# An antibody Fv against a MerR-like DNA binding protein

The target is a MerR-like DNA binding protein from Flavobacteriaceae, or possibly one domain of it. Its site is mostly helical and mixes hydrophobic, polar and charged side chains.

Target sequence: MKSTEYITVTQLCTQYKVTSQWFHKLHDTGLIHITTVEEQPCVSLQAIHQVDKIMRLHQELHVNAEGIDIILNLLEKIDTLQLEMNSLKSRLNIYDTEQ

Starting Fv: VH: EVQLVQSGAEVKKPGSSVKVSCKASGYIFTLYYISWVRQAPGQGLEWMGEIDPDDGYTHYAQKFQGRVTITADESTSTAYMELSSLRSEDTAVYYCARGFWWRPFILLYWGQGTLVTVSS VL: NFMLTQPHSVSESPGKTVTISCTRSSGSITDYSVQWYQQRPGSAPTTVIYRNNKRMSGVPDRFSGSIDSSSNSASLTISGLKTEDEADYYCQSGDDPDWSMVFGGGTKLTVL

Here is the predicted structure of the unmutated complex.
């Protein structure tokens, strides 16, 4: 594995002052990917921007890992509903034009 | 509907730069990453990099590091990709596409593409 | 360094079912979700499947995606094949070490 750097979950826990269970919950929900490097659970340094955004939600809004998963799934659902609404409006405009 | 409308085709000389624009509409611009993907004639798709329009964070594929610059203008909901030191191998259709910041490596919506031709 | 390998081409008759494979060379296919893009000649790609098996709005339910961890692969299945399904199909996933998107080489689907 060339040039890719990792940070251990232990180091992340120290930096963000949370337990390792917090990061494992994020992994279980698919928000971060934990891989094993030299027998230690690690996260890619390239993912730090994403991790930092998630941790800001936790620290600034006082939301636990399960709540963050719910918030982000709801944002995806809002996006899907907005897209379906735009599609329906386009189909209604076609009908209005043809009438 | 989500729309990504790109700037028109360009013809460039080797050694010059090109800047392609991607105007987004139909969604909250800062909630989603914009990626750039290119396709050389008769070839497959190649990811170049992405930007988080919320704070300007960028990440580039190693192949393009040092030659590509991706930017975003929140006030116009427009992303830009600039590729410098152009070579004939950079002749391709360049696409912008929308992804998620919280679900990496996903593209849902694509721009129409911008043909960039590099010839002497 | 990992690759997503697709067959160069597949063909099948209208009304039949075709499956396009996408095999990951290293790391697990389950590490990151798999997307499928359709590209008709002269057109931009469109997303047909995301997050392994979710259809984009407007994509017919005869399109489906699946993951097989035992073969380290993903599959796009198109049932009730129609002539308008004739296109290039690309799978795509992520590369953890380089934090980048990786595309398969593409499969030309011909409907005979």
């Amino acid at each position: 594995m060339k040039s890719t750097e990792y940070i251990t979950v232990t180091q992340l826990c120290t930096q963000y002052k949370v337990t390792s269970q917090w990061f494992h919950k994020l992994h279980d929900t698919g928000l971060i990917h934990i891989t094993t490097v030299e027998e230690q659970p690690c996260v890619s340094l390239q993912a730090i921007h994403q991790v930092d955004k998630i941790m800001r939600l936790h620290q600034e809004l006082h939301v636990n890992a399960e709540g963050i998963d719910i918030i982000l799934n709801l944002l995806e659902k809002i996006d899907t509903l907005q897209l379906e609404m735009n599609s329906l409006k386009s189909r209604l405009n076609i009908y209005d034009t043809e009438q | 509907e989500v729309q990504l409308v790109q700037s028109g085709a360009e013809v460039k000389k080797p050694g010059s730069s090109v800047k392609v624009s991607c105007k987004a509409s139909g969604y909250i611009f800062t909630l989603y990453y914009i990626s750039w993907v290119r396709q050389a004639p008769g070839q497959g798709l190649e990811w170049m990099g992405e930007i988080d329009p919320d704070d300007g964070y960028t990440h580039y594929a190693q192949k393009f590091q040092g030659r590509v610059t991706i930017t975003a203008d929140e006030s116009t909901s427009t992303a830009y990709m600039e590729l410098s030191s152009l070579r004939s191998e950079d002749t391709a259709v360049y696409y912008c596409a929308r992804g998620f910041w919280w679900r990496p490596f996903i593209l849902l919506y694509w721009g129409q593409g911008t043909l960039v031709t590099v010839s002497s | 360094n990992f690759m997503l390998t697709q067959p160069h081409s597949v063909s099948e008759s209208p009304g039949k079912t075709v499956t396009i494979s996408c095999t990951r060379s290293s790391g697990s296919i389950t590490d990151y979700s798999v997307q499928w893009y359709q590209q008709r000649p002269g057109s931009a790609p469109t997303t047909v499947i995301y997050r392994n098996n979710k259809r984009m709005s407007g994509v017919p339910d005869r399109f489906s995606g699946s993951i097989d961890s035992s073969s380290n692969s993903a599959s796009l299945t198109i049932s009730g094949l129609k002539t308008e399904d004739e296109a290039d199909y690309y799978c795509q996933s992520g590369d953890d070490p380089d934090w980048s998107m990786v595309f398969g080489g593409g499969t030309k689907l011909t409907v005979l």

Binder residues are marked HC (heavy chain) or LC (light chain), and unmarked residues belong to the target. Numbering runs sequentially along each chain, following no antibody scheme. All structures and binding outcomes here are computed, and none is measured. Each step is compared with the parent sequence, the best design so far.

## The His49 edge and the central helices

Problem 1. HC Tyr33, in CDR-H1, hydrogen-bonds to His49, and framework LC Tyr50 grazes Glu76 and Thr80. Does the variant with HC p.Tyr33Trp and LC p.Tyr50Glu lose predicted affinity?

Solution. No, predicted affinity is roughly preserved, and the parent sequence stays. HC Trp33 rests against His49, while LC Glu50 makes no lasting contact. New contacts from CDR-H3 to Glu76 may compensate.

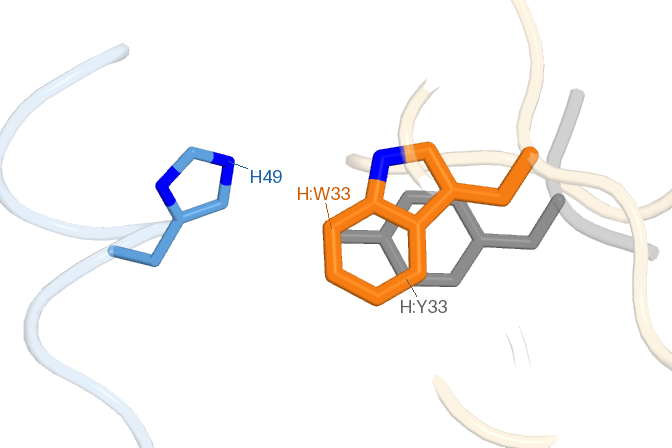
HC p.Tyr33Trp beside His49, with the old side chain gray, the new one orange and the target blue. The close-ups each come from a single predicted structure, whose polar contacts are dashed; the discussion ignores those that don't recur across predictions.

Problem 2. HC Trp102, in CDR-H3, lies against Leu72 and Leu75, and its backbone hydrogen-bonds to Gln50. Is HC p.Trp102Thr expected to keep, gain or lose binding?

Solution. It is expected to lose binding and is dropped. The backbone bond survives, but this position no longer reaches either leucine. Threonine probably offers too little hydrophobic surface.

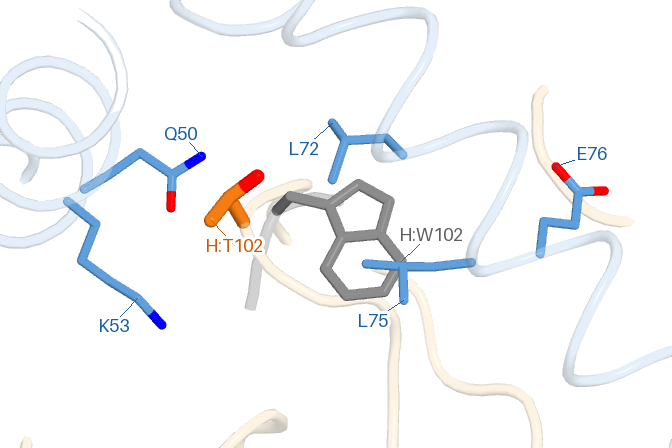
HC p.Trp102Thr with Gln50, Leu72 and Leu75.

## Around Gln46 and Leu83

Problem 3. LC Met56, in CDR-L2, has no stable contact, and LC Trp99, in CDR-L3, touches Gln46 and Ala47. After LC p.Met56Arg and LC p.Trp99Phe, does modelled binding go down?

Solution. No, modelled binding goes up, and both substitutions enter the parent sequence. LC Arg56 reaches Leu83, LC Phe99 keeps the tryptophan's partners, and LC Pro97 gains Glu5, Tyr6 and Ser44. The smaller ring may let CDR-L3 settle closer, though neither substitution is tested alone.

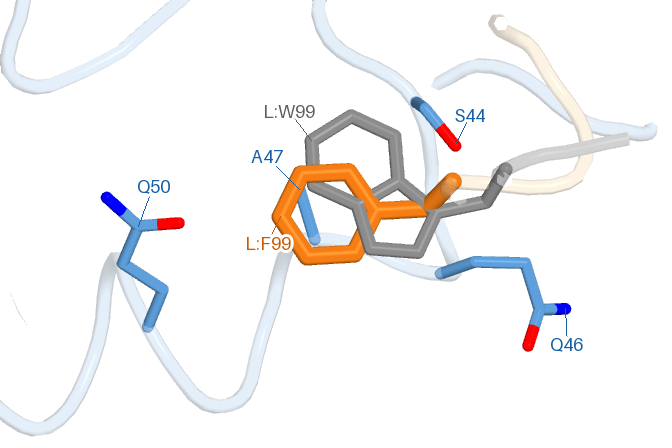
LC p.Trp99Phe with Ser44, Gln46, Ala47 and Gln50.

Problem 4. HC Phe100, in CDR-H3, leans on Glu76 and Asp79, while LC Asp98, in CDR-L3, brushes Gln46. Do HC p.Phe100Ala and LC p.Asp98Glu weaken or strengthen the predicted association?

Solution. They are predicted to strengthen it, and both are carried forward. HC Ala100 has no persistent contact and LC Glu98 sits near the like-charged Glu5, so their own contacts do not explain the gain. Adjustments elsewhere, including a hydrogen bond from HC Arg98 to Gln82, may contribute.

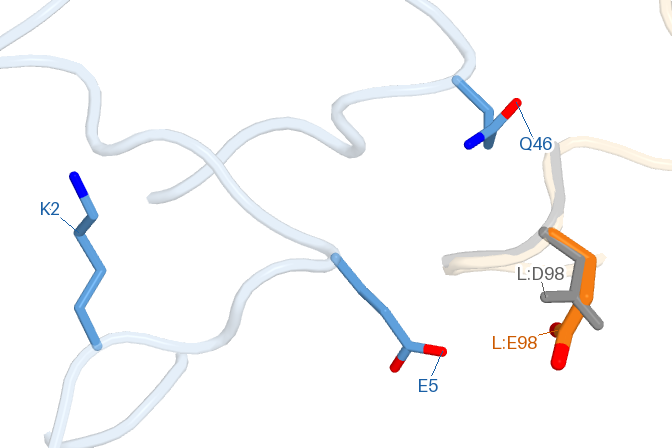
LC p.Asp98Glu with Lys2, Glu5 and Gln46.

## The hydrophobic patch

Problem 5. HC Trp102 still touches Leu72 and Leu75. Does HC p.Trp102Leu leave computed binding unchanged?

Solution. No, computed binding goes up, and leucine joins the parent sequence. It nestles among Leu31, Lys53, Ile54 and Leu57 and restores the backbone bond to Gln50 lost in step 4. Neighbouring HC Trp101 gains Leu57, Ile71 and Leu72. Leucine's shape apparently lets both side chains fit the patch.

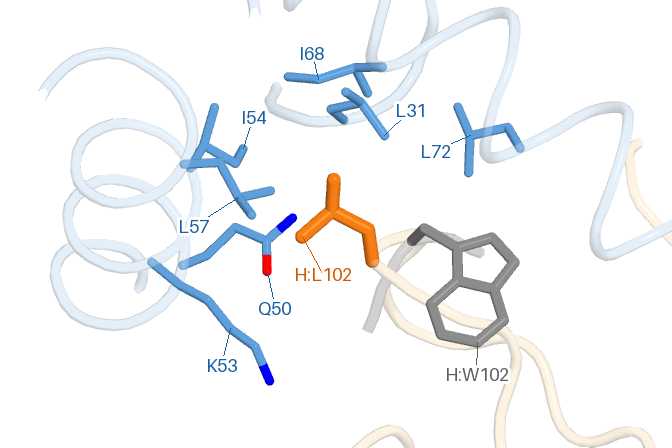
HC p.Trp102Leu with Leu31, Gln50, Lys53, Ile54 and Leu57.

Problem 6. HC Trp101 covers Leu57, Ile68, Ile71, Leu72 and Leu75, and LC Ser57, in CDR-L2, touches Thr80 and Leu83. Statement: HC p.Trp101Glu with LC p.Ser57His would impair predicted recognition. True?

Solution. True, predicted recognition is severely impaired, and the pair is discarded. HC Glu101 retains only Leu72 and Leu75, HC Leu102 loses much of its packing, and LC His57 meets Leu83 and Glu84. Putting a charge in place of a large ring on a hydrophobic surface is the likelier cause, though it is not isolated.

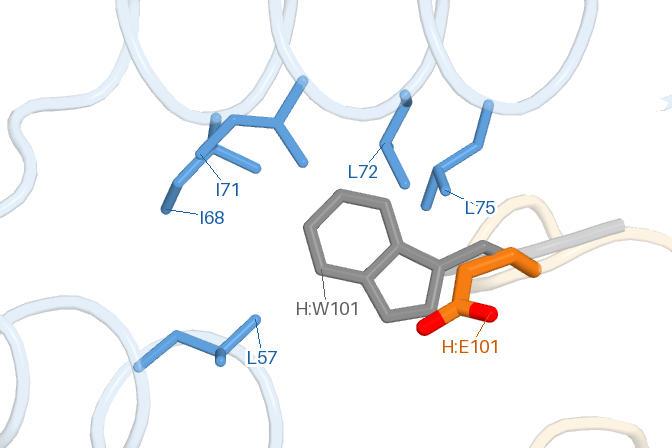
HC p.Trp101Glu with Leu57, Ile68, Ile71, Leu72 and Leu75.

## The acidic helix face and the polar rim

Problem 7. LC Arg51, in CDR-L2, forms a salt bridge with Glu76. Does the LC p.Arg51Met variant lose predicted affinity?

Solution. No, predicted affinity is about the same, and the parent sequence stands. Methionine only skims Glu76, but LC Lys54 takes over the salt bridge, which probably covers the loss.

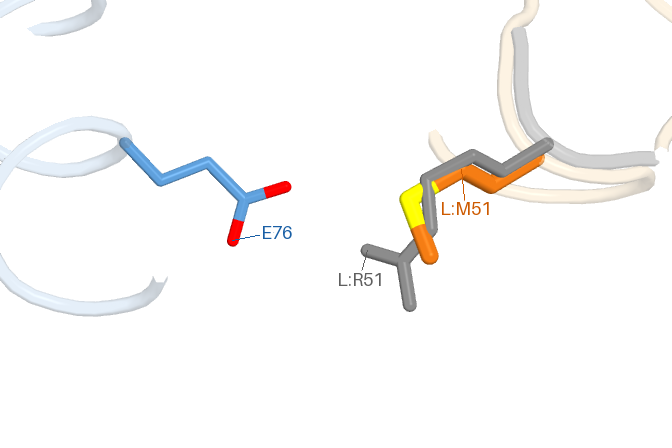
LC p.Arg51Met beside Glu76.

Problem 8. HC Tyr57, in CDR-H2, rests on His49, and LC Arg56 now pairs with Asp79. Should we expect HC p.Tyr57Phe with LC p.Arg56Pro to keep, gain or lose binding?

Solution. A loss is expected, so neither is kept. HC Phe57 still meets His49, whereas LC Pro56 has no steady partner. Removing the salt bridge or stiffening CDR-L2 may be responsible, even though HC Arg98 picks up Asp79.

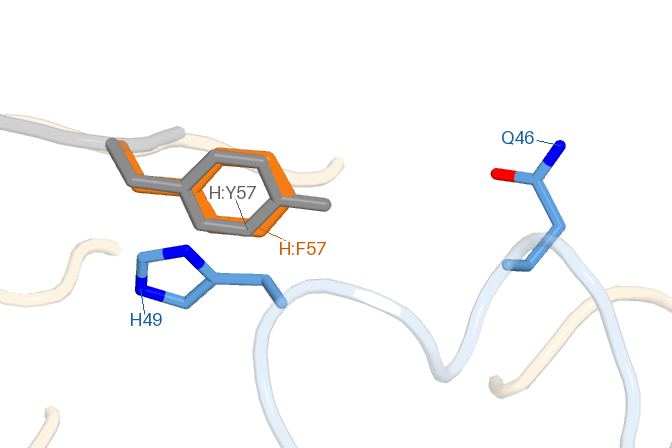
HC p.Tyr57Phe with Gln46 and His49.

Problem 9. HC Tyr57 touches His49. LC Pro97, in CDR-L3, lies against Glu5 and Tyr6, with a backbone hydrogen bond to Ser44. After HC p.Tyr57Gln and LC p.Pro97Asn, does modelled binding go down?

Solution. Yes, modelled binding falls steeply, and both are dropped. HC Gln57 stays on His49, but LC Asn97 gives up the proline's contacts and merely grazes Thr4. Loosening CDR-L3 plausibly matters, as may removing the ring from CDR-H2.

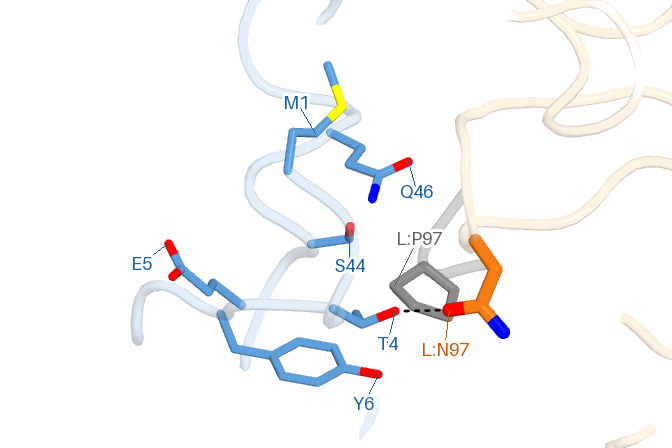
LC p.Pro97Asn with Thr4, Glu5, Tyr6 and Ser44.

Problem 10. LC Phe99 contacts Gln46, Ala47 and Gln50, with HC Tyr57 on His49. Do HC p.Tyr57Asp and LC p.Phe99Tyr weaken or strengthen the computed association?

Solution. They weaken the computed association and are set aside. HC Asp57 keeps His49, but LC Tyr99 loses Gln50, and LC Pro97 leaves Glu5 and Tyr6. The added hydroxyl may displace CDR-L3, although the aspartate could share the blame.

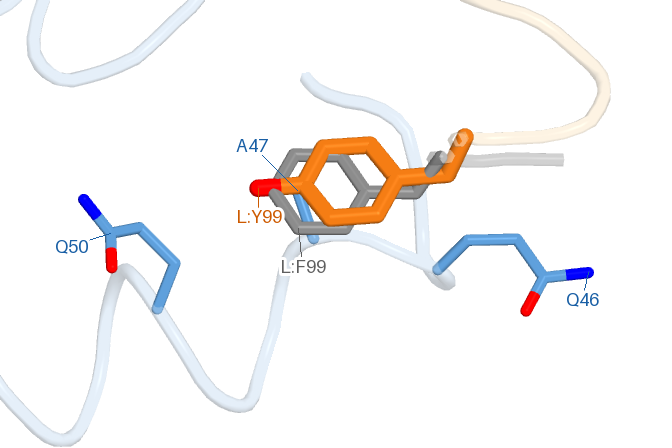
LC p.Phe99Tyr with Gln46, Ala47 and Gln50.

## Around Lys53 and Ile54

Problem 11. HC Leu102 sits among Leu31, Lys53, Ile54 and Leu57, and LC Arg51 pairs with Glu76. Do HC p.Leu102Ile and LC p.Arg51Lys leave predicted binding unchanged?

Solution. No, predicted binding goes down, and neither is adopted. LC Lys51 preserves the salt bridge. HC Ile102 keeps the backbone bond to Gln50 but packs only against Ile54 and Leu72. Since LC position 51 tolerates methionine, isoleucine's branching near the backbone is the stronger suspect.

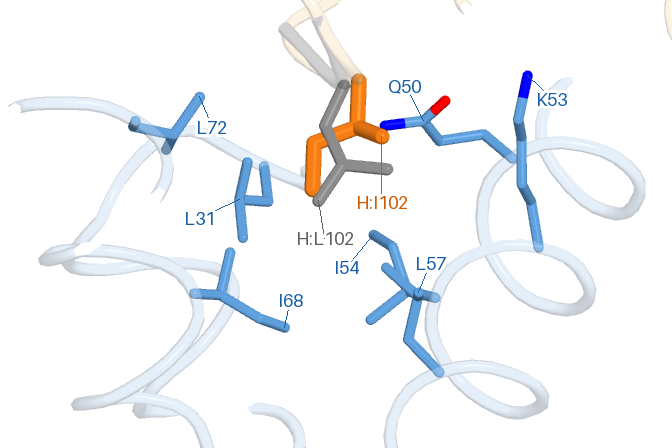
HC p.Leu102Ile with Leu31, Gln50, Ile54 and Leu72.

Problem 12. HC Asp52, in CDR-H2, hydrogen-bonds to His49 and forms a salt bridge with Lys53. Statement: HC p.Asp52Glu would impair modelled recognition. True?

Solution. Not true; modelled recognition stays about steady, and the parent sequence is retained. The longer acid still pairs with Lys53. His49 loses its hydrogen bonds to this position and HC Tyr33, perhaps offset by a new one from HC Asp55.

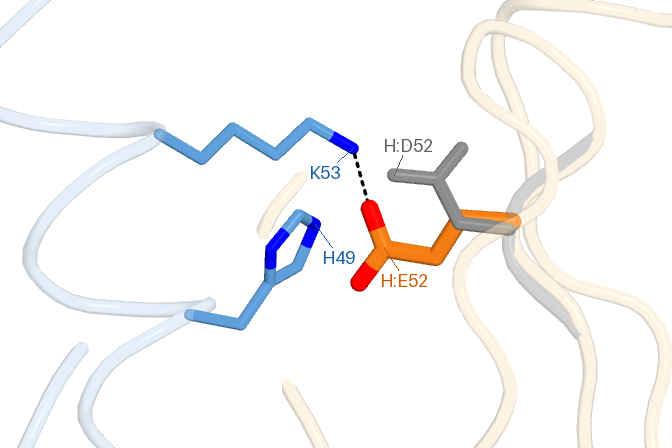
HC p.Asp52Glu with His49 and Lys53.

Problem 13. HC Tyr57 meets His49, and HC Leu102 contacts Leu31, Gln50, Lys53, Ile54 and Leu57. Does the variant with HC p.Tyr57Trp and HC p.Leu102Trp lose predicted affinity?

Solution. Yes, predicted affinity drops, and the variant is discarded. HC Trp57 stays on His49, but HC Trp102 lies on Leu72 and Leu75, the Fv shifts, and HC Trp101 loses Ile71 and Leu72. Together with step 5, this suggests that adjacent tryptophans compete for the patch.

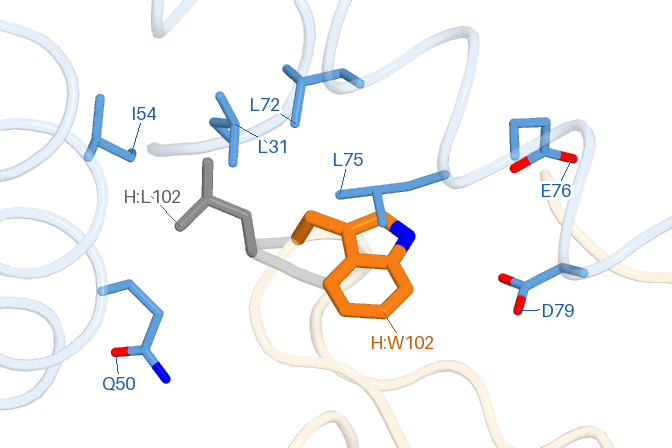
HC p.Leu102Trp with Leu31, Ile54, Leu72 and Leu75.

## The outer contacts and the core

Problem 14. HC Tyr57 touches His49, and LC Pro97 contacts Glu5, Tyr6 and Ser44. Is HC p.Tyr57Phe with LC p.Pro97Ala expected to keep, gain or lose binding?

Solution. It is expected to keep it, and the parent sequence stays. HC Phe57 holds His49, while LC Ala97 loses the packing but retains the backbone bond to Ser44. Compared with step 9, this hints that the bond, an aromatic ring at HC position 57, or both matter more than proline's packing.

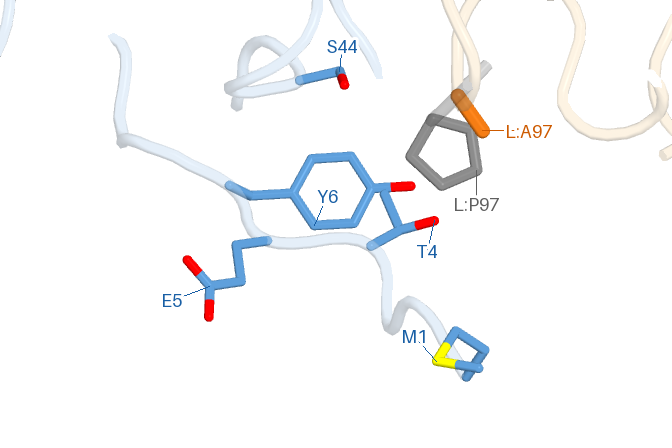
LC p.Pro97Ala with Glu5, Tyr6 and Ser44.

Problem 15. HC Gly26, in CDR-H1, scarcely reaches Gln82. After HC p.Gly26Leu, does computed binding go down?

Solution. No, computed binding stays about level, and glycine is retained. The leucine hydrogen-bonds to Gln82 through its backbone, so its side chain seems to add little at this edge.

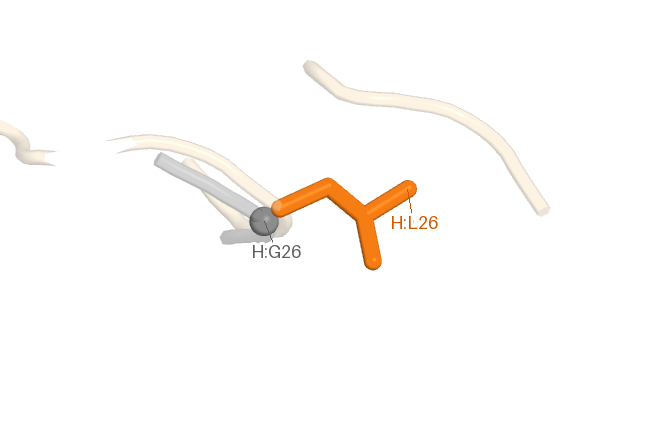
HC p.Gly26Leu, with no target residue near enough to draw.

Problem 16. HC Leu102 lies against Leu31, Lys53, Ile54 and Leu57 and bonds to Gln50. Does HC p.Leu102Phe weaken or strengthen the predicted association?

Solution. It greatly weakens the predicted association, so leucine stays. Phenylalanine keeps only the backbone bond to Gln50. Farther away, HC Tyr109 leaves Asp79 and LC Tyr50 loses its hydrogen bond to Glu76. The rigid, flat ring probably cannot fit where leucine does.

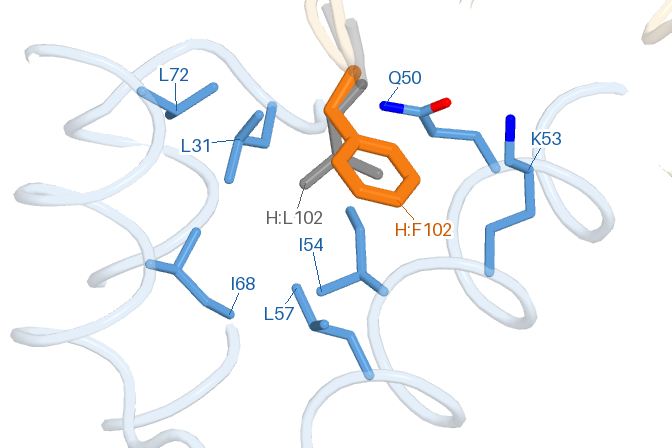
HC p.Leu102Phe with Leu31, Gln50, Lys53, Ile54 and Leu57.

## The whole interface

The best design is the parent sequence from step 5, predicted to bind far better than the start and modelled with a confident interface. It carries HC p.Phe100Ala, HC p.Trp102Leu, LC p.Met56Arg, LC p.Asp98Glu and LC p.Trp99Phe.

Final Fv: VH: EVQLVQSGAEVKKPGSSVKVSCKASGYIFTLYYISWVRQAPGQGLEWMGEIDPDDGYTHYAQKFQGRVTITADESTSTAYMELSSLRSEDTAVYYCARGAWLRPFILLYWGQGTLVTVSS VL: NFMLTQPHSVSESPGKTVTISCTRSSGSITDYSVQWYQQRPGSAPTTVIYRNNKRRSGVPDRFSGSIDSSSNSASLTISGLKTEDEADYYCQSGDDPEFSMVFGGGTKLTVL

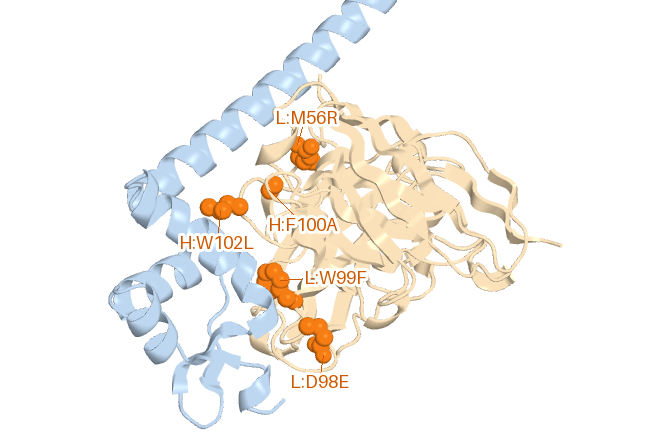
The final complex, with the target pale blue, the binder pale orange and side chains that differ from the start as orange spheres.

At the core, the predictions favor a large aromatic side chain at HC position 101 and leucine at HC position 102, together covering the hydrophobic patch. Around it, they favor LC Phe99 against Gln46, Ala47 and Gln50, proline or alanine at LC position 97 with its backbone bonded to Ser44, and LC Arg56 near Asp79. Tyrosine or phenylalanine at HC position 57 suits His49, and either acid at HC position 52 suits Lys53. Most of these preferences rest on paired substitutions.

The predictions argue most directly against threonine or an aromatic ring at HC position 102. With less certainty, they also disfavor isoleucine there, glutamate at HC position 101, proline at LC position 56, and polar substitutions that pull CDR-L3 away from the target.